# Designing a minibinder against a DUF1684 protein

A glutamate ringed by binder side chains marks this site on the DUF1684 domain-containing protein of Halanaeroarchaeum sulfurireducens. It sits on a strand just beyond a glycine-proline-glycine loop. None of the binders here has been made or assayed; structures and binding effects alike are predictions.

Target sequence: MPESDFDESAWRERVREYRSEKDAFLATDPDSPIPEDDRDAFDGLPYFSLDTKARVVARLQWVQDPETVELPANRGPGIEYERVGTLGFSYGGDHHVLTAYRAPSADELLVPFRDATSGDETAKTGRYVTMSVDDVETGADVALDFNLAYHPFCVYDDDYVSALPPENNELAVAIRAGERL

Starting minibinder, 94 residues: MSEKAKEALRKIKEIAEEYDDPAGYAKAFQLIQLLRRKGMDPEDAEEILDAFYDFAEENGIDADDFISKASLIQFKVTEESKKFMKKFLDKYAQ

This is the structural model for those sequences.
Amino acid sequence: MPESDFDESAWRERVREYRSEKDAFLATDPDSPIPEDDRDAFDGLPYFSLDTKARVVARLQWVQDPETVELPANRGPGIEYERVGTLGFSYGGDHHVLTAYRAPSADELLVPFRDATSGDETAKTGRYVTMSVDDVETGADVALDFNLAYHPFCVYDDDYVSALPPENNELAVAIRAGERL
Amino acid sequence: MSEKAKEALRKIKEIAEEYDDPAGYAKAFQLIQLLRRKGMDPEDAEEILDAFYDFAEENGIDADDFISKASLIQFKVTEESKKFMKKFLDKYAQ
């Protein structure tokens, strides 16, 4: 959600609140992807420092008549998703495009990606950004906030089947924002 | 169950069994949920879903809870969910 009156202080507070709530969920919820035996030792997820430049304005283009595709998975057969659009944005002086997906029953977009940190500062699986885009027309600008990037659950427990970024969603640039190792 | 529904389940069972891994049965469940979107007649797809709910009840499984936890974004694979799905497919994919 791009805004001409972006309030950095409010954004920092909101992200920190979200991360705190997520850490509480991971530590205590029965549905947490953290294995039950490891939850007592869980002390919060590591993150890169918040970076306003990693909150980009992306041009959203919807795909007409989306089709179901298989994304690769960490284990087993590929996972069915709808390929619903693309997000074009500038970062680090270059233009990038990521394909956006949606699970068939989900309301939110899933943007799986790898970047130059993958397999080093972040998991080799890549990461996701999840986006809510309500009543957005094709060609509109939306906020794509890599500070909200997170690891698939299979990073915490390989009994999870998680979708992995397709080859077309590999960025040559390092996105040092969001969840890390 | 109609012959078209049984044929769909036979194909899904083959996919699940190709992977000697519980994740194959998670895929099978995903495909069952997608039958209408993939072009199956609504009555045939509903027949399969009804059978799934009946089978879950017969086996003491909360079908809504199973569906919630097996939903599509990220799915935890357990030996219990594998066994349940295998029994379902063995019964109805004949």
């Amino acid at each position: 959600m791009p805004e001409s009156d972006f309030d950095e202080s409010a954004w920092r507070e909101r992200v920190r609140e979200y991360r705190s709530e997520k850490d509480a969920f991971l530590a205590t919820d029965p549905d947490s992807p953290i294995p039950e035996d490891d939850r007592d030792a869980f002390d919060g997820l590591p993150y890169f420092s918040l970076d306003t430049k990693a909150r980009v304005v992306a041009r959203l283009q919807w795909v007409q008549d989306p089709e179901t595709v298989e994304l690769p998975a960490n284990r087993g057969p590929g996972i069915e998703y709808e390929r619903v659009g693309t997000l074009g944005f500038s970062y680090g002086g270059d233009h990038h495009v990521l394909t956006a997906y949606r699970a068939p029953s989900a309301d939110e977009l899933l943007v799986p990606f790898r970047d130059a940190t993958s397999g080093d500062e972040t998991a080799k699986t890549g990461r996701y950004v999840t986006m809510s885009v309500d009543d957005v027309e094709t060609g509109a600008d939306v906020a794509l906030d890599f500070n909200l990037a997170y690891h698939p659950f299979c990073v915490y427990d390989d009994d999870y089947v998680s979708a992995l970024p397709p080859e077309n969603n590999e960025l040559a640039v390092a996105i040092r924002a969001g969840e890390r190792l | 169950m109609s012959e078209k529904a049984k044929e769909a389940l036979r194909k899904i069972k083959e996919i699940a069994e190709e992977y000697d891994d519980p994740a194959g049965y998670a895929k099978a469940f995903q495909l069952i949920q997608l039958l209408r979107r993939k072009g199956m007649d609504p009555e045939d797809a509903e027949e399969i879903l009804d059978a799934f709910y009946d089978f879950a009840e017969e086996n003491g499984i909360d079908a809504d809870d199973f569906i919630s936890k097996a939903s599509l974004i990220q799915f935890k694979v357990t030996e219990e969910s594998k066994k349940f799905m295998k029994k379902f497919l063995d019964k109805y994919a004949q």

That glutamate is target Glu80, and the binder's second helix lies against it. Nearby, a short binder strand, Gln74 to Lys76, pairs with the backbone of target Val161. Each variant is built from and compared with the reference, the best design so far.

## 1. Lys27→Glu/Leu31→Ile/Leu72→Ile/Gln74→Gly

On the helix, Lys27 forms salt bridges with target Glu70 and Glu80, and Leu31 rests against the latter. Leu72 has no steady partner, while Gln74 hydrogen-bonds to target Phe153 and Ser162.

Compared with the reference, this binder shows a large predicted loss of affinity. No reliable pose emerges. Plausibly, Glu27 repels the target's glutamates and glycine forfeits packing at position 74.

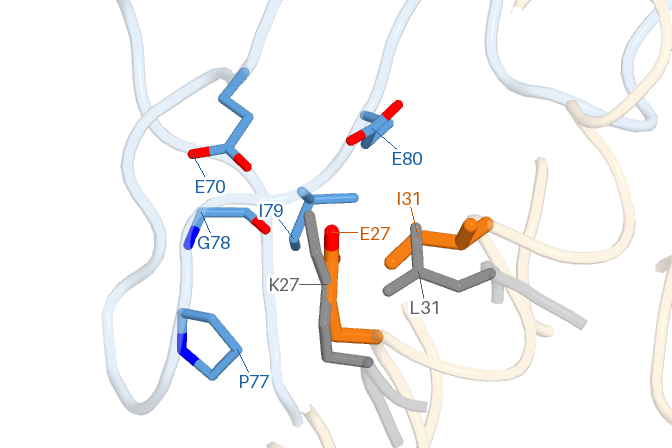
Lys27→Glu/Leu31→Ile, with old side chains gray, new ones orange, and target residues including Glu70 and Glu80 blue. The close-ups each come from a single predicted structure, whose polar contacts are dashed; the text goes by what most predictions agree on, which may be fewer bonds.

## 2. Lys27→Phe/Leu34→Glu/Lys76→Tyr

Both lysines pair with acids, Lys76 with target Asp157. Leu34 lies against target Glu80 and Pro104.

In our computational screen, these mutations are predicted to weaken binding greatly. The binder cannot be placed with confidence, but losing two positive charges and adding a negative one probably suits this acidic surface poorly.

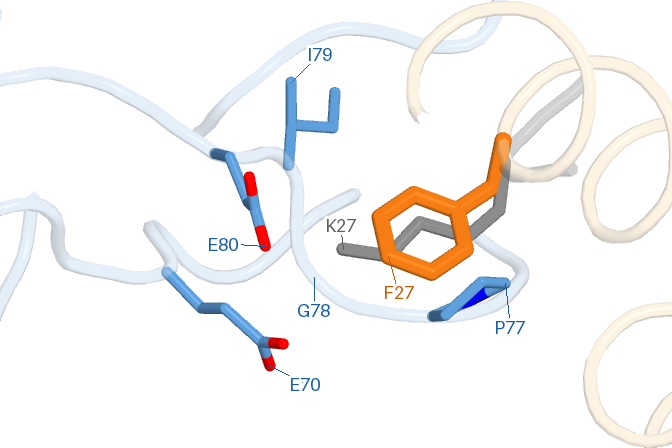
Lys27→Phe near target Glu70, Pro77 and Glu80.

## 3. Pro22→Asp/Ala23→Arg/Lys76→Val

Pro22 and Ala23, early in the helix, only graze the target around Arg75. Lys76 contacts target Asp157, Asp159 and Tyr160.

Benchmarked against the reference, this variant ranks far lower for predicted binding. Its pose is uncertain. Arg23 may crowd and repel target Arg75, and valine cannot keep the lysine's salt bridge.

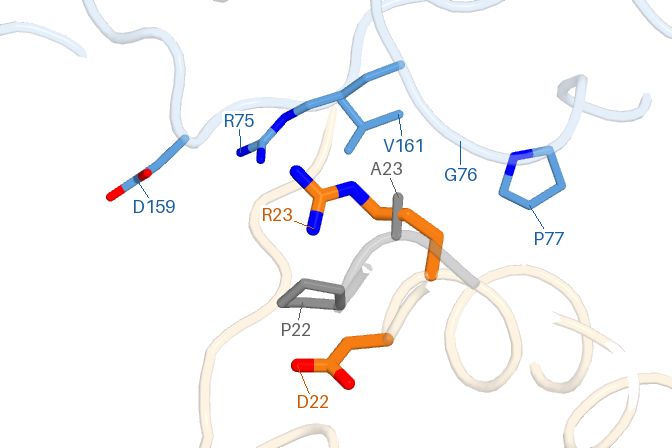
Pro22→Asp/Ala23→Arg beside target Arg75, Gly76 and Pro77.

## 4. Tyr19→Phe/Ala23→Pro/Leu31→Arg/Arg37→Thr

Tyr19, in a loop, covers target Gly76 and Pro77, which Ala23 brushes. Leu31 meets target Glu80, and Arg37 pairs with target Glu82.

Relative to the reference, modelled affinity falls. Pro23 gains packing and Arg31 bridges to target Glu80, but Lys27 loses its own bridge there, suggesting competition. The bridges to target Arg75 and Glu82 also disappear, and Phe19 no longer reaches target Gly76.

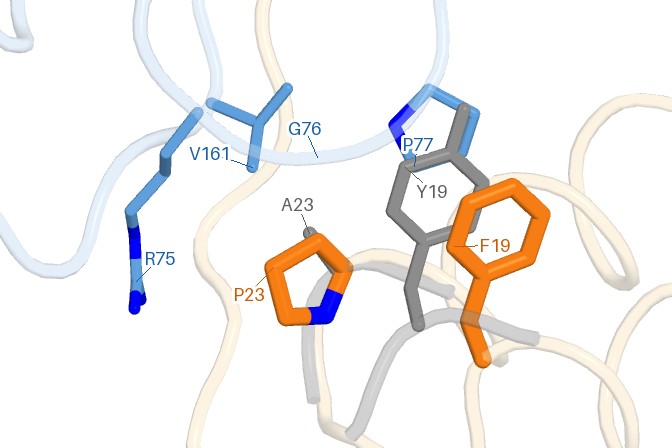
Tyr19→Phe/Ala23→Pro with target Arg75, Gly76, Pro77 and Val161.

## 5. Tyr19→Phe/Lys38→Ala/Val77→Asn

Tyr19 lies on the target's glycine-proline-glycine loop, and Lys38 pairs with target Glu80. Val77, just past the binder strand, contacts target Asp159 and Val161.

The screen predicts weaker binding. Asn77 preserves valine's contacts, whereas Ala38 loses the salt bridge and Phe19 again misses target Gly76, so those losses are the likelier causes.

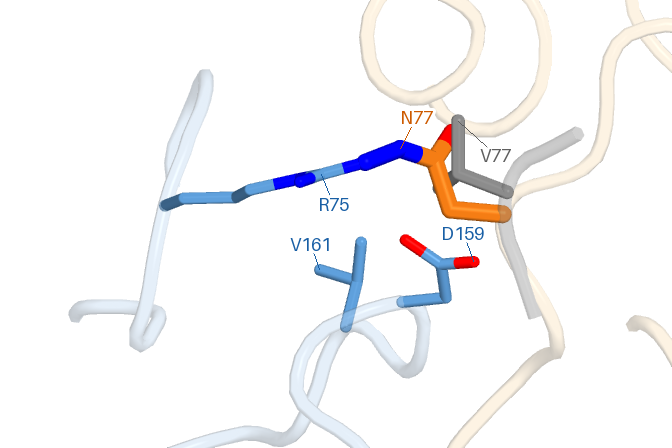
Val77→Asn among target Arg75, Asp159 and Val161.

## 6. Gln30→Glu/Leu31→Val/Lys38→Met/Gln74→Ala

Gln30, Leu31 and Lys38 all contact target Glu80, Gln30 hydrogen-bonding to its backbone. Gln74 nestles among target Tyr128, Pro152, Phe153 and Ser162.

This variant ranks far below the reference in computed binding and has no dependable pose. The helix probably becomes too negative for target Glu80, while Ala74 cannot make side-chain hydrogen bonds.

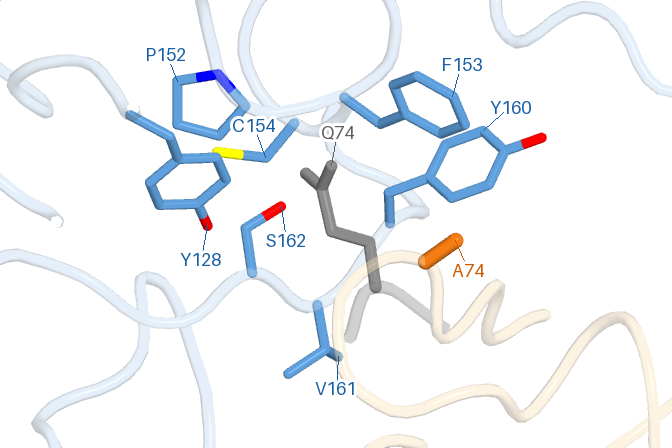
Gln74→Ala with target Tyr128, Pro152, Phe153 and Ser162.

## 7. Asp21→Glu/Arg37→Ser/Gln74→Glu/Phe75→Met

Asp21 and Arg37 pair with target Arg75 and Glu82, respectively. Gln74 bonds to target Phe153 and Ser162, and the Phe75 backbone to target Val161.

In comparison to the reference, predicted affinity is about unchanged. Glu21, Glu74 and Met75 reproduce their predecessors' contacts. Ser37 loses touch with the target, which suggests that the Arg37 salt bridge is dispensable in this combination.

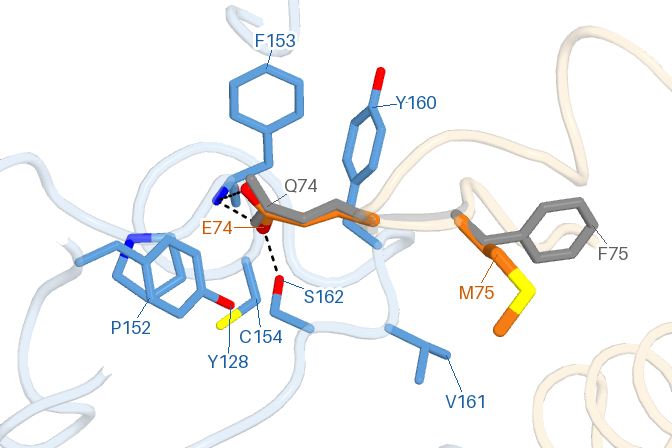
Gln74→Glu/Phe75→Met beside target Phe153, Val161 and Ser162.

## 8. Ala23→Trp/Gly24→Met/Leu31→Ala/Lys76→Trp

Ala23 and Gly24 lightly touch target Pro77. Leu31 contacts target Glu80, and Lys76 bridges to target Asp157.

These mutations are predicted to weaken binding sharply, and the modelled complex is unreliable. Bulky residues at 23 and 24 may push the helix off the target loop, while Trp76 removes a complementary charge.

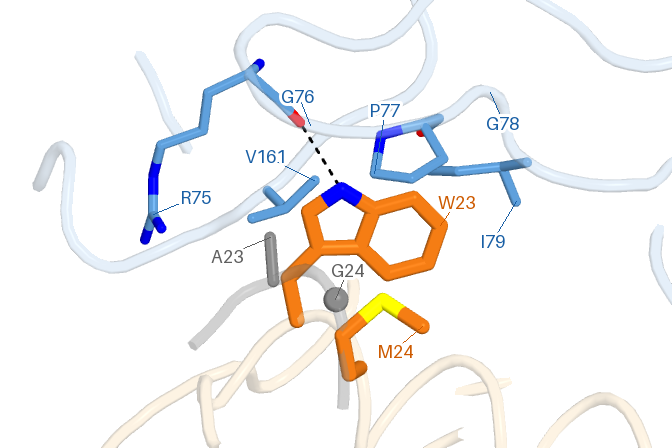
Ala23→Trp/Gly24→Met near target Arg75, Gly76 and Pro77.

## 9. Tyr19→Leu/Pro22→Tyr/Lys27→Ala/Arg37→Glu

Tyr19 rests on target Pro77, and Pro22 skims target Arg75. Lys27 and Arg37 between them engage target Glu70, Glu80 and Glu82.

Against the reference, the variant ranks much lower for predicted binding. Its contacts cannot be trusted, but removing one positive charge and reversing another likely spoils the match to those glutamates.

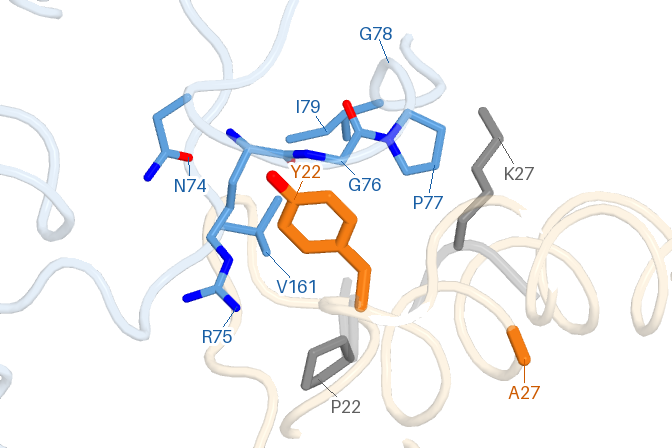
Pro22→Tyr/Lys27→Ala, laid onto the reference's pose, near target Arg75, Pro77 and Ile79.

## 10. Asp21→Gln/Gln30→Met/Val77→Lys

Asp21 pairs with target Arg75, Gln30 bonds to the backbone of target Glu80, and Val77 leans on target Val161.

Compared with the reference, this binder shows a steep loss of computed affinity, with no settled pose. Gln21 cannot form a salt bridge, Met30 lacks a side-chain hydrogen-bond donor, and Lys77 may repel target Arg75; any could contribute.

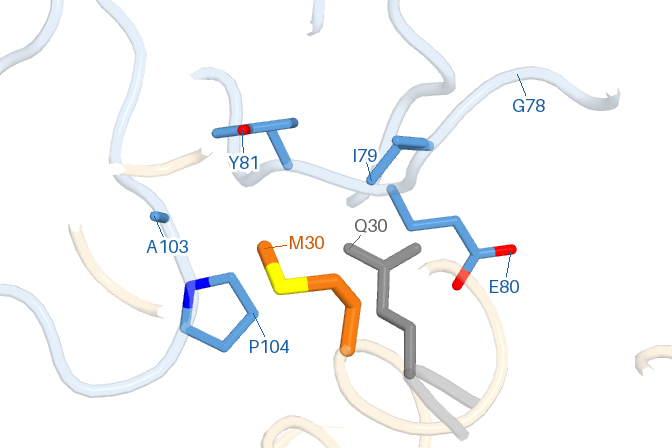
Gln30→Met with target Ile79, Glu80, Tyr81 and Pro104.

## 11. Lys27→Arg/Lys69→Gln/Leu72→Ile/Val77→Leu

Lys27 bridges to target Glu70 and Glu80, and the loop residue Lys69 to target Asp31. Leu72 makes no lasting contact, and Val77 touches target Val161.

Our screen predicts that these mutations weaken binding. Placement is again uncertain, leaving the cause unclear, although Gln69 necessarily gives up a salt bridge.

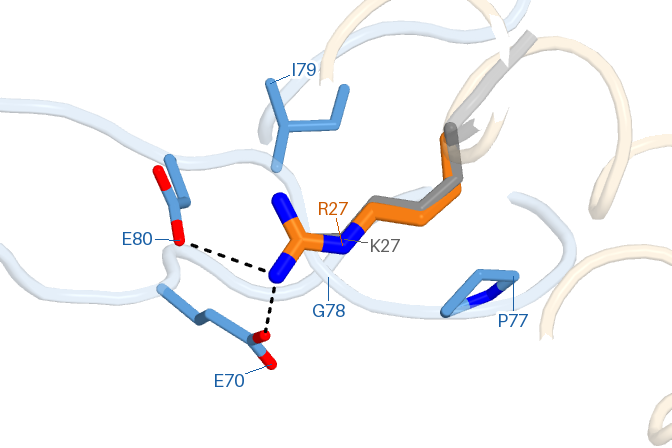
Lys27→Arg near target Glu70, Pro77 and Glu80.

## 12. Lys27→Ile/Leu31→Arg/Val77→Ala

Besides its salt bridges, Lys27 lies across target Pro77 and bonds to the backbone of target Gly78. Leu31, one turn along, touches target Glu80, and Val77 touches target Val161.

Benchmarked against the reference, this variant ranks far higher for predicted binding and becomes the new reference, carrying all three mutations forward.

Ile27 packs against target Pro77 and Ile79, while Arg31 takes over the polar contacts with target Glu70, Glu80 and Gly78. Ala77 keeps the backbone bond to target Asp159 and adds one to target Arg75. The likely lesson is a division of labour, with a nonpolar residue at 27 and the charge at 31. That would fit variant 4, where Arg31 has Lys27 as a neighbour, though no mutation is tested alone.

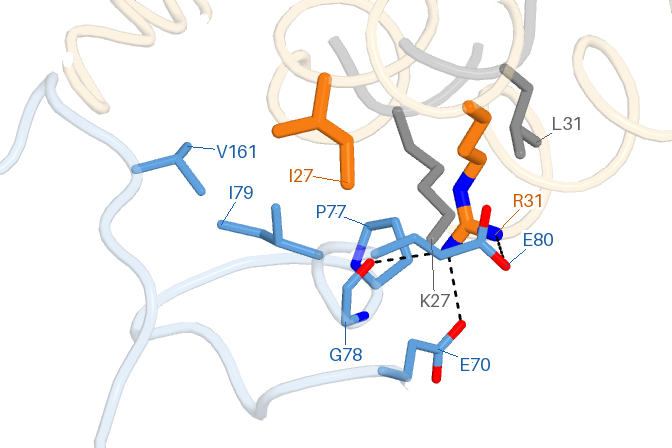
Lys27→Ile/Leu31→Arg with target Glu70, Pro77, Ile79 and Glu80.

## 13. Tyr19→Trp/Lys38→His/Phe75→Leu

In the new reference, Tyr19 covers target Gly76 and Pro77, Lys38 bridges to target Glu80, and Phe75 lies against target Ile79.

Relative to that design, predicted affinity drops greatly. Trp19 retains the loop contacts, but His38 loses the salt bridge and Leu75 keeps only its backbone bond. The lost charge and aromatic packing are plausible causes.

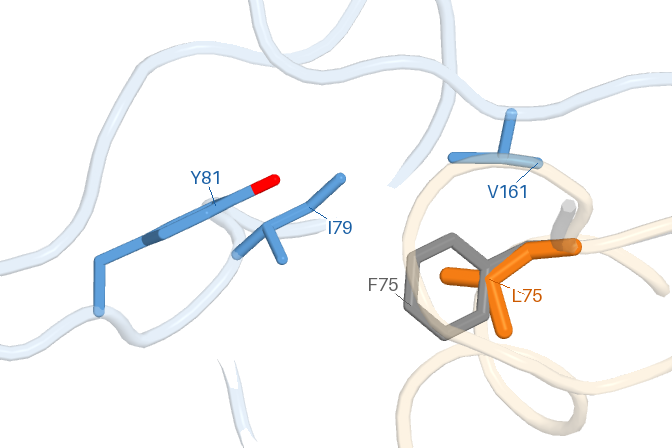
Phe75→Leu beside target Ile79, Tyr81 and Val161.

## 14. Gln30→His/Ile73→Gly/Gln74→Asp/Phe75→Gln

Gln30 contacts target Glu80 and Pro104. Binder Ile73, Gln74 and Phe75 rest on target Leu110, Phe153 and Ile79, respectively.

In the screen, this combination is predicted to weaken binding. His30 adds packing against target Ile79, and Asp74 hydrogen-bonds to target Phe153 and Ser162. However, Gly73 and Gln75 surrender their nonpolar contacts, which probably outweighs those gains; glycine may also loosen the loop.

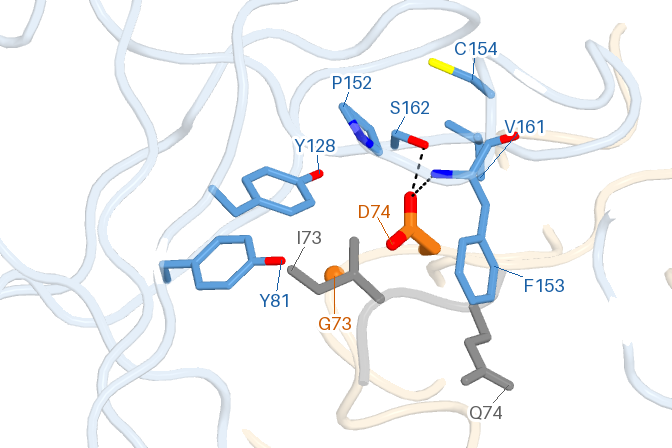
Ile73→Gly/Gln74→Asp with target Tyr128, Phe153 and Ser162.

## 15. Gln30→His/Leu34→Met/Ile73→Ala/Gln74→Asp

Gln30 and Leu34 both contact target Glu80 and Pro104. Ile73 meets target Leu110, and Gln74 meets target Phe153.

This variant ranks above the reference for predicted binding, and all four mutations are kept. His30 and Met34 both reach target Tyr81, and Met34 adds target Thr68. Ala73 fits against target Leu110 and Tyr128 and forms a backbone bond with target Ala163. Asp74 bonds as in variant 14. Since the two variants share His30 and Asp74, their difference lies in some combination of Met34, Ala73 and the retained Phe75.

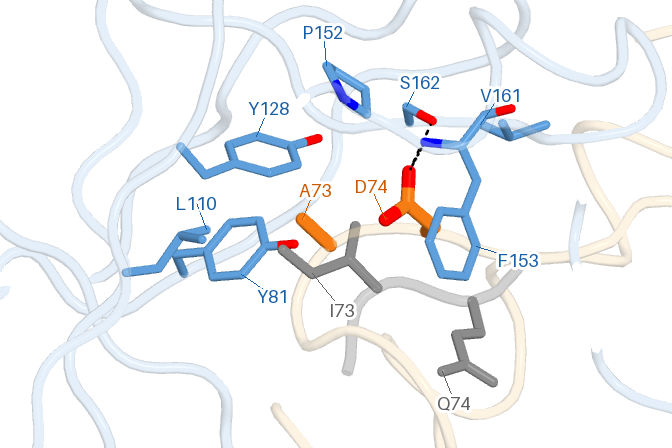
Ile73→Ala/Gln74→Asp with target Leu110, Tyr128, Phe153 and Ser162.

## The resulting design and the target's preferences

Variant 15 is the best overall, with predicted binding far above the starting design's. It carries Lys27→Ile/Gln30→His/Leu31→Arg/Leu34→Met/Ile73→Ala/Gln74→Asp/Val77→Ala.

Final sequence: MSEKAKEALRKIKEIAEEYDDPAGYAIAFHRIQMLRRKGMDPEDAEEILDAFYDFAEENGIDADDFISKASLADFKATEESKKFMKKFLDKYAQ

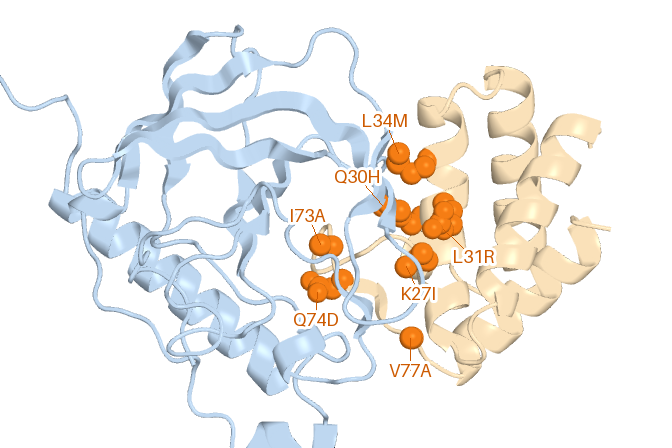
The final complex, target pale blue and binder pale orange, with side chains that differ from the start as orange spheres.

Because mutations always come in groups, preferences at single positions are inferences. On the binder helix, the predictions favor nonpolar Ile27 against target Pro77 and Ile79, with positive Arg31 and Lys38 around target Glu80. His30 and Met34 supply packing against target Tyr81 and Pro104. Toward the target's Arg75 to Pro77 loop, the favored arrangement is tyrosine at binder position 19, an acid at 21, and small residues at 23 and 24.

Along the binder strand and its flanks, the predictions favor backbone pairing supported by alanines at 73 and 77, a hydrogen-bonding side chain at 74, phenylalanine at 75 and lysine at 76. They argue against acids facing the target's glutamates, bulk at the start of the helix, glycine at 73 or 74, and positive charges at both 27 and 31.